# Side-chain replacements in an antibody Fv against an ASCH domain protein

The surface this antibody Fv covers is mostly loops, with a short helical stretch, and presents aromatic side chains among several lysines. It belongs to an ASCH domain-containing protein from Gammaproteobacteria. All structures and outcomes here are computed predictions, untested by experiment.

Target: MIINGIEITKGLIVDKPWIDLILNGEKTWEMRTYSTKYRGQFALIEKGTGLIVGVSTLVDALNPLLPNELMLFFEKHRVDYKSQPELLKWNTPWVLDQSHRVTPTKYKHKQGAVIWVNL

Starting Fv: VH: EVQLVQSGAEVKKPGSSVKVSCKASGYDFDEYAIHWVRQAPGQGLEWIGEILVFKDNTKYNQKFKDRATLTVDKSTSTAYMELSSLRSEDTAVYYCARADINLEGIAFDVWGQGTLVTVSS VL: DIQMTQSPSSVSASVGDRVTITCKASQSISKYLAWYQQKPGKSPKLLIYKTGYRASGVPSRFSDSGSGTDFTLTISSLQPEDFATYFCQQDASWPLTFGGGTKVEIK

Predicted structure:
């Protein structure tokens, strides 16, 4: 799929408020349970809308952080682990760069796709 | 078609070990975690552990930590679960299941067909 | 470990009935709950994940609700193919744990 003149083949569904924090450049770590080998550009899909609303670049995946390490990096991940300890399973930073908004664009969601969207 | 195909049923004696295979096809094996879940006859589901395929990282239910070993062979897209020191209460159907590593949660969208392991004297 | 308690253990219902199954967690799991359907002799099939997210290909008659500790799966109009056992599963904490199951039987 071509977005702003760039071919983008993967999309990630992200919910509010975190998708807006990523698009604004305030959240540079997307916190996940698992690491990933993928590197490169991907579309940001706002959960529940069926719309691509931005593009980002996955530049690194860090090793899982301990709970006390997570507390040190709020500026990067924007997750309030103190008030929501059930989120501690999200301990693996996916490092993002060059996140920006695009004109909202529909994409076709294949049935059976759970999270990673191939565009 | 995305599939997980498991090895066949096994009958084992107490004290022995079993190794169940789970061959993946139709998707990029490295992009998913493989989980193992068992179901004793007439009972519910019990989580054994997980393996993150591309890093070969494992996490175990503490109940099984000393007896279960999860491995992968990336060249054959096959996951393995080995359970040692078998007891009669280990009689169950053993499932492999995949979880998408990009999920915000952990849910199993594809399951193997199950492998019956019977432990009897 | 987080204990998951399902009720009822079984229910008899007719085609077209509304069926409700409950699942209670021993501590808050926020919305991190999935539902599975399992037919006799078959593997479980994912219905819903992260409360409210219906898996692809799952009919719209399946829905769920809840947050915290109390969760409900609803089948709005029971069909003959819905005759199965249903399990909840939490993914808020390791180890992952399942409810004991609810068997849905046709009268």
């Amino acid at each position: 799929m071509i977005i702003n003149g760039i071919e983008i083949t993967k999309g990630l569904i992200v919910d509010k408020p975190w998708i807006d924090l990523i698009l604004n450049g305030e959240k540079t770590w997307e916190m996940r349970t698992y690491s990933t080998k993928y590197r490169g550009q991907f579309a940001l899909i706002e959960k529940g809308t069926g719309l691509i609303v931005g593009v980002s670049t996955l530049v690194d995946a860090l090793n899982p952080l301990l709970p006390n390490e997570l507390m040190l990096f709020f500026e990067k991940h924007r997750v309030d682990y103190k008030s929501q300890p059930e989120l501690l399973k999200w301990n693996t930073p996916w490092v993002l760069d060059q996140s920006h908004r695009v004109t909202p664009t529909k994409y076709k969601h294949k049935q059976g796709a759970v999270i990673w969207v191939n565009l | 078609e995305v599939q997980l195909v498991q090895s066949g049923a096994e009958v084992k004696k107490p004290g022995s070990s079993v190794k169940v295979s789970c061959k993946a096809s139709g998707y990029d094996f490295d992009e998913y975690a493989i989980h193992w879940v068992r179901q004793a006859p007439g009972q519910g589901l019990e989580w054994i552990g997980e393996i993150l395929v591309f890093k070969d990282n494992t996490k175990y239910n503490q109940k099984f930590k000393d007896r279960a070993t999860l491995t992968v062979d990336k060249s054959t897209s096959t996951a393995y679960m080995e359970l040692s020191s078998l007891r009669s209460e280990d009689t169950a159907v053993y499932y492999c299941a995949r979880a998408d590593i990009n999920l915000e949660g952990i849910a199993f969208d594809v399951w193997g067909q199950g492998t019956l392991v019977t432990v009897s004297s | 470990d987080i204990q998951m308690t399902q009720s009822p253990s079984s229910v008899s219902a007719s085609v077209g009935d509304r069926v409700t199954i409950t699942c209670k967690a021993s501590q808050s799991i926020s919305k991190y709950l999935a539902w599975y359907q399992q037919k006799p002799g078959k593997s479980p099939k994912l219905l819903i994940y992260k409360t409210g997210y219906r898996a692809s290909g799952v009919p719209s008659r399946f829905s769920d609700s809840g947050s915290g500790t109390d969760f409900t799966l609803t089948i709005s109009s029971l069909q003959p193919e819905d005759f199965a056992t249903y399990f909840c599963q939490q993914d808020a904490s390791w180890p992952l744990t399942f409810g004991g199951g609810t068997k849905v039987e046709i009268k």

Numbering runs sequentially along each chain and follows no antibody scheme.

## 1. Heavy-chain I106→Y / light-chain Y32→Q

Heavy-chain I106, in CDR-H3, grazes target T33 and Y34. Light-chain Y32, in CDR-L1, rests against target E86, L87 and K89. The pair of replacements is expected to weaken binding, so the starting Fv remains the running best.

No reliable pose emerges. Added bulk near target Y34 or loss of the light-chain ring could be responsible.

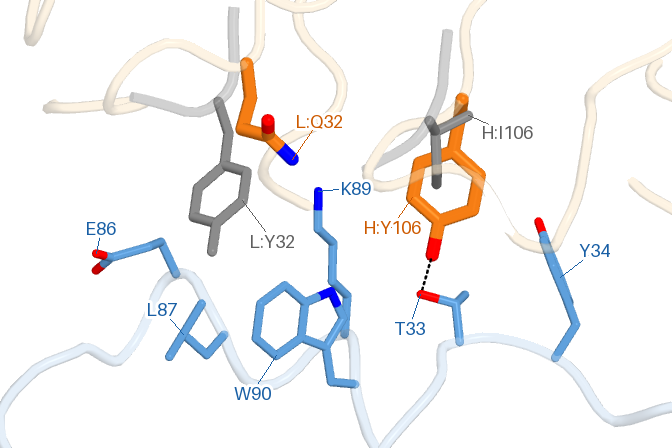
Heavy-chain I106→Y / light-chain Y32→Q near target Y34, E86 and K89, with old side chains gray, new ones orange and target residues blue. Dashes in these pictures mark polar contacts in a single prediction; the discussion ignores those that don't recur across predictions.

## 2. Heavy-chain F54→V / N102→H

Heavy-chain F54, in CDR-H2, lies across target S35, T36 and K37. In CDR-H3, N102 contacts target I115 and hydrogen-bonds to W116. Benchmarked against the running best, this mutant ranks lower for predicted binding and is dropped.

Its placement is uncertain. Valine may be too small to replace the ring, though the histidine could also contribute.

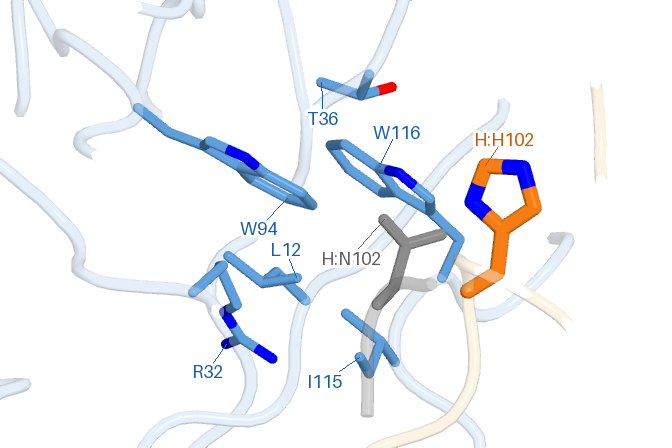
Heavy-chain N102→H near target R32, I115 and W116.

## 3. Heavy-chain A33→Y / light-chain Y32→V

Heavy-chain A33, in CDR-H1, touches target Y34, while light-chain Y32 covers target E86, L87 and K89. With both replacements, the modelled complex is less stable, and neither is kept.

No dependable structure shows why. Tyrosine might crowd target Y34, and valine might cover too little of the other patch.

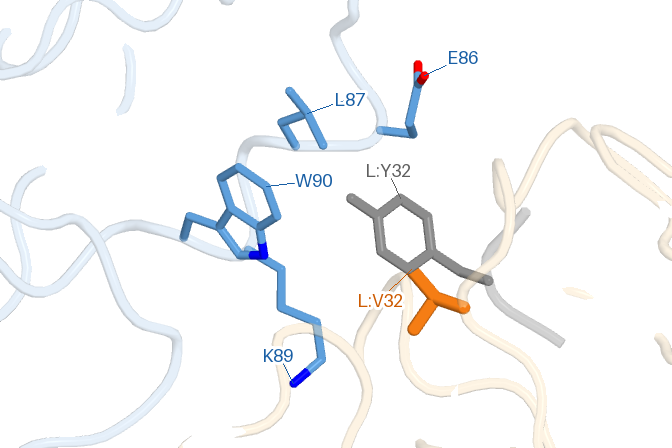
Light-chain Y32→V beside target E86, L87 and K89.

## 4. Heavy-chain E104→S / light-chain S56→T

Heavy-chain E104, in CDR-H3, forms a salt bridge with target K47 and touches W90. Light-chain S56, in CDR-L2, meets target Q111. Predicted affinity turns out lower, so the starting Fv stays.

The new contacts are unresolved, but serine cannot offset the lysine's charge, which is a plausible cost.

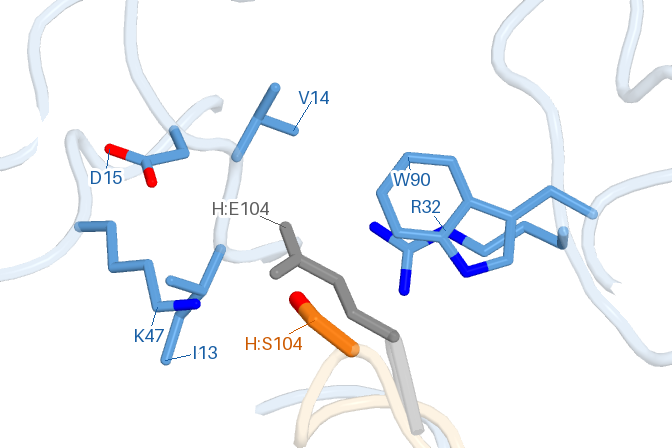
Heavy-chain E104→S near target K47 and W90.

## 5. Heavy-chain N57→Q / light-chain S30→G

Heavy-chain N57, in CDR-H2, has no consistent target contact. Light-chain S30, in CDR-L1, sits against target E86. Predicted binding goes up, and this mutant becomes the running best.

The glutamine also lacks a lasting partner, and the glycine only brushes target E86. These contacts do not explain the gain.

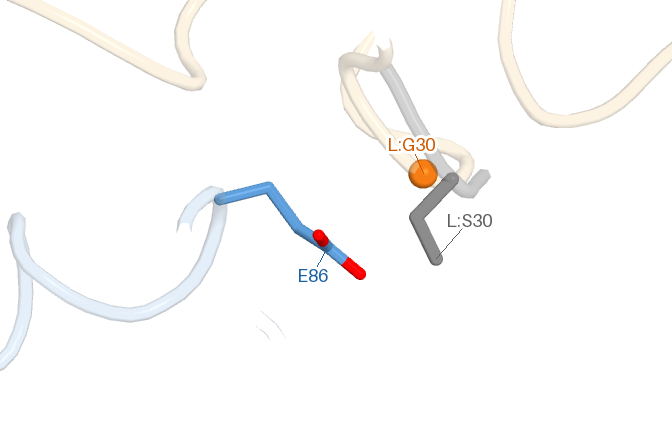
Light-chain S30→G beside target E86.

## 6. Heavy-chain N102→M / light-chain W94→I

Heavy-chain N102 now leans on target I115, and light-chain W94, in CDR-L3, skims target T33 and Y34. These replacements probably leave the modelled Fv binding about as tightly, and are not carried forward.

Methionine reaches the target's W94 and W116, and its backbone hydrogen-bonds to target R32. Isoleucine makes no persistent contact, so gains and losses may cancel.

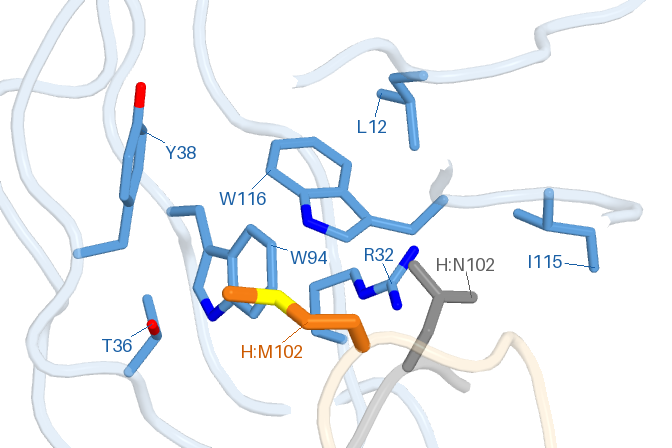
Heavy-chain N102→M among target R32, W94, I115 and W116.

## 7. Heavy-chain D30→E

Heavy-chain D30, in CDR-H1, lies against target K37 and forms a salt bridge with it. The replacement is expected to leave binding much as it is, so D30 stays.

Glutamate keeps the bridge without the close packing, suggesting that either acid serves here.

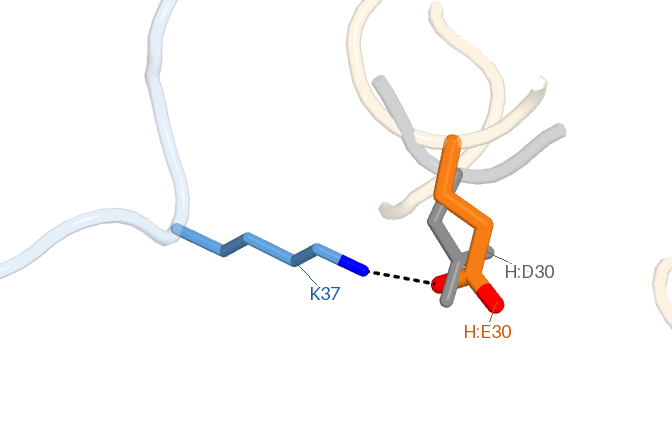
Heavy-chain D30→E beside target K37.

## 8. Heavy-chain H35→M / L52→D

Heavy-chain H35, in CDR-H1, hydrogen-bonds to target Y34, and L52, in CDR-H2, contacts target Y34 and S35. Against the running best, this mutant ranks about equally for predicted binding and is set aside.

Methionine loses the hydrogen bond. Aspartate still touches target Y34 and bonds to the S35 backbone, while heavy-chain E31 and Q57 gain hydrogen bonds to target T36 and N63, respectively. These may compensate.

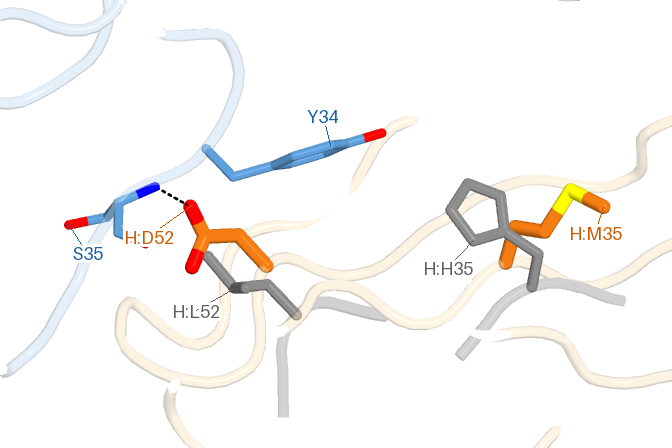
Heavy-chain H35→M / L52→D around target Y34 and S35.

## 9. Heavy-chain A33→V / light-chain W94→F

Heavy-chain A33 touches target Y34, and light-chain W94 only grazes target T33 and Y34. Once the Fv acquires both replacements, the complex is predicted to be more stable, making this the running best.

Valine keeps the contact with target Y34, and phenylalanine settles against T33. Heavy-chain E31 and L103 gain packing, while L52 and N102 lose some. A modestly larger aliphatic group and a smaller ring may fit this loop better, but their effects cannot be separated.

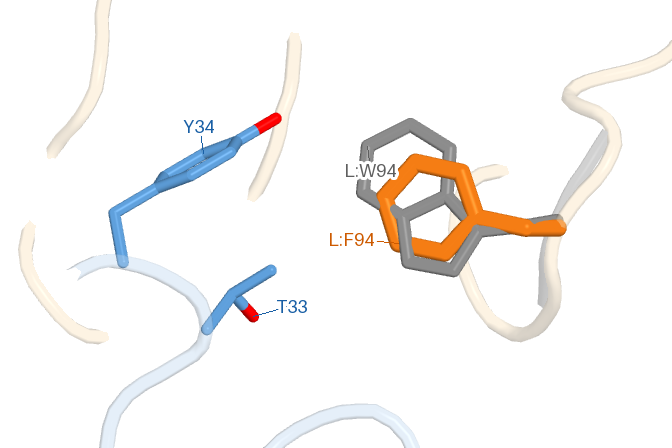
Light-chain W94→F beside target T33 and Y34.

## 10. Heavy-chain L103→K

Heavy-chain L103, in CDR-H3, nestles against target L12, R32 and W94, with a backbone hydrogen bond to R32. Computed affinity following the replacement is far higher, and the mutant becomes the running best.

The pose shifts, and lysine merely brushes target A113, V114 and I115. Heavy-chain E31 gains a salt bridge to target K37, heavy-chain L52 and Q57 meet target Y34 and P64, and heavy-chain I101 loses packing. The benefit seems to come from reseating the Fv more than from lysine's own contacts.

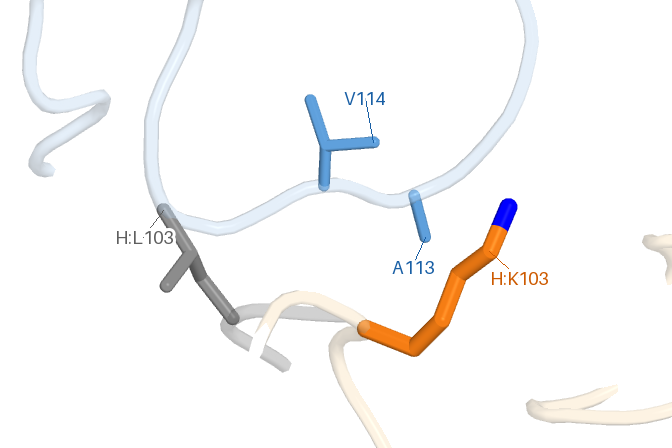
Heavy-chain L103→K near target A113 and V114, with the old binder laid onto the new pose.

## 11. Light-chain Y32→N / Y53→P

Light-chain Y32 now contacts target E86 and K89, while Y53, in CDR-L2, covers target G112 and A113. Predicted binding goes down sharply, and both tyrosines stay.

Asparagine hydrogen-bonds to target K89, but proline finds no steady partner. The pose moves, breaking a backbone-to-backbone hydrogen bond between heavy-chain N102 and target I115. Losing both broad rings probably removes support for the previous orientation.

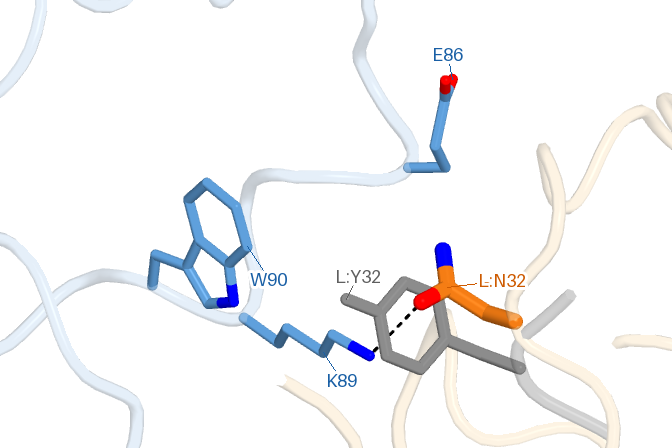
Light-chain Y32→N near target E86, K89 and W90.

## 12. Heavy-chain I106→V / light-chain Y32→H

Heavy-chain I106 now rests on target Y34, and light-chain Y32 on target E86 and K89. The replacements likely leave the modelled Fv binding far less tightly, and are discarded.

Valine retains its contact. Histidine touches target E86, L87, K89 and W90 and hydrogen-bonds to K89. However, the pose shifts, costing heavy-chain E31 its salt bridge and N102 its backbone bond to target I115. The extra local contacts apparently cannot repay those losses.

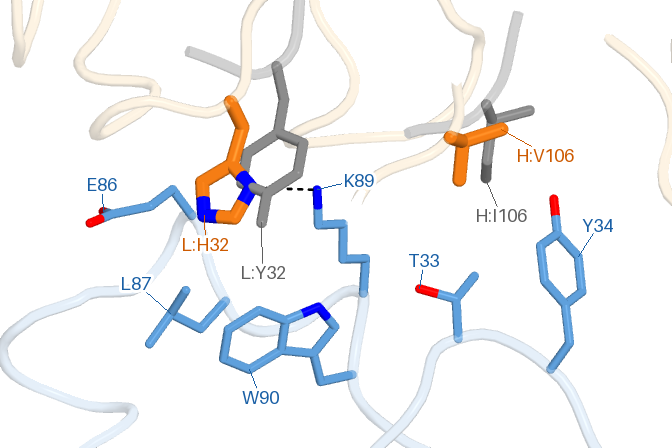
Heavy-chain I106→V / light-chain Y32→H near target Y34, E86 and K89.

## 13. Heavy-chain F54→L

Heavy-chain F54 spans target S35, T36 and K37. Leucine is expected to weaken binding greatly, so F54 stays.

Leucine touches the same residues, yet heavy-chain N102 and E104 lose hydrogen bonds to the backbones of target W116 and A113. The flat ring may hold the Fv at an angle that suits CDR-H3, which would also fit the valine result in mutant 2.

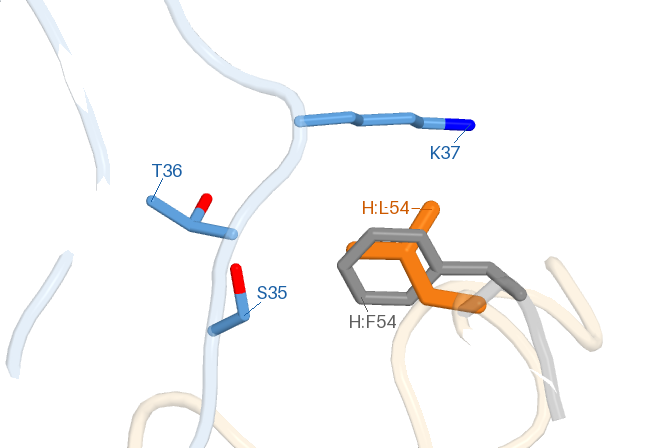
Heavy-chain F54→L against target S35, T36 and K37.

## 14. Heavy-chain E104→L / light-chain Y53→I

Heavy-chain E104 forms a salt bridge with target K47 and a backbone-to-backbone bond with A113. Light-chain Y53 lies over target G112 and A113. Compared with the running best, this mutant ranks far lower for predicted binding and is dropped.

Leucine instead contacts target R32 and W90, and isoleucine has no lasting contact. As in mutant 4, losing the acid is a plausible cause, though neither mutant isolates it.

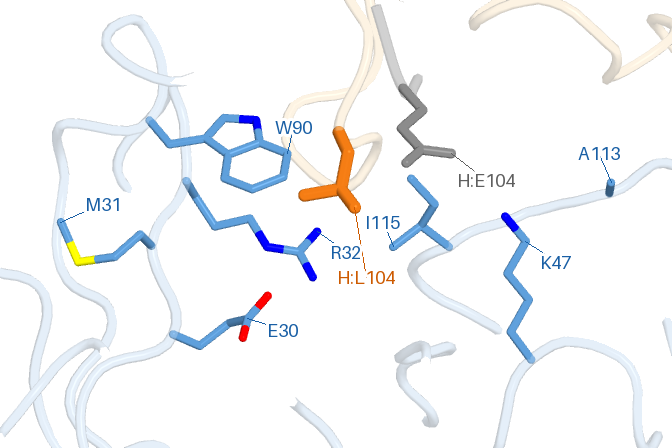
Heavy-chain E104→L among target R32, K47, W90 and A113.

## 15. Heavy-chain E31→D

Heavy-chain E31, in CDR-H1, forms a salt bridge with target K37. With aspartate, the modelled complex is about as stable as before, and E31 is retained.

The shorter acid scarcely reaches the lysine. Neighbouring heavy-chain D30 may supply enough countercharge.

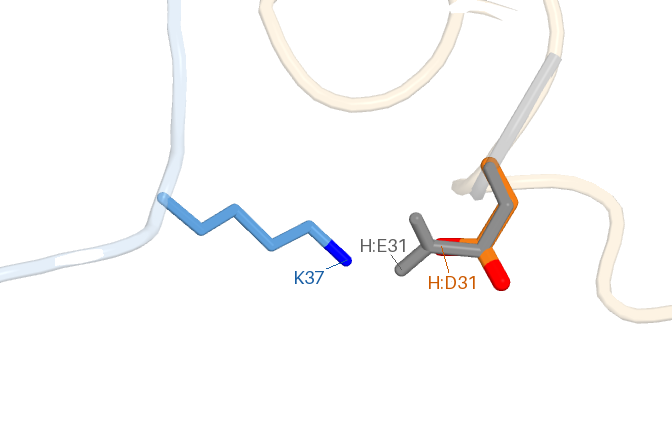
Heavy-chain E31→D beside target K37.

## The resulting design and what the target wants

The overall best is mutant 10, predicted to bind far better than the start. It carries heavy-chain A33→V / N57→Q / L103→K and light-chain S30→G / W94→F, and its interface is confidently modelled.

Final Fv: VH: EVQLVQSGAEVKKPGSSVKVSCKASGYDFDEYVIHWVRQAPGQGLEWIGEILVFKDQTKYNQKFKDRATLTVDKSTSTAYMELSSLRSEDTAVYYCARADINKEGIAFDVWGQGTLVTVSS VL: DIQMTQSPSSVSASVGDRVTITCKASQSIGKYLAWYQQKPGKSPKLLIYKTGYRASGVPSRFSDSGSGTDFTLTISSLQPEDFATYFCQQDASFPLTFGGGTKVEIK

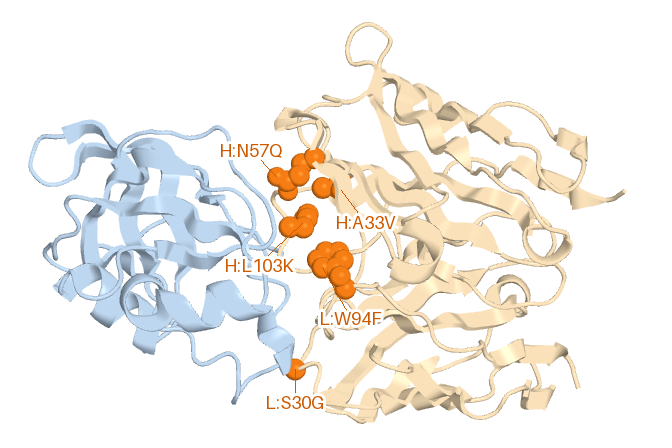
The final complex, with the target pale blue, the binder pale orange and side chains that differ from the start as orange spheres.

The predictions favor compact hydrophobic side chains around target Y34, here heavy-chain V33, L52 and I106, with a hydrogen bond from heavy-chain E50. They favor acids facing the target's lysines: heavy-chain D30 and E31 at K37, heavy-chain E104 at K47, and light-chain D91 at K89. Acid length seems flexible near K37, while the binder's E50 and D91 remain untested.

Aromatic rings cover the surrounding surface. The evidence is clearest for heavy-chain F54 over target S35–K37, since light-chain positions 32, 53 and 94 change only alongside other replacements. In CDR-H3, the predictions prefer lysine to leucine at 103, in a pose where N102 and E104 bond to the target backbone along A113–W116.

They argue against making heavy-chain F54 aliphatic and, less certainly, against neutralizing heavy-chain E104 or shrinking light-chain Y32 and Y53. Above all, they discourage replacements that keep or add local contacts while breaking CDR-H3's bonds to the target backbone.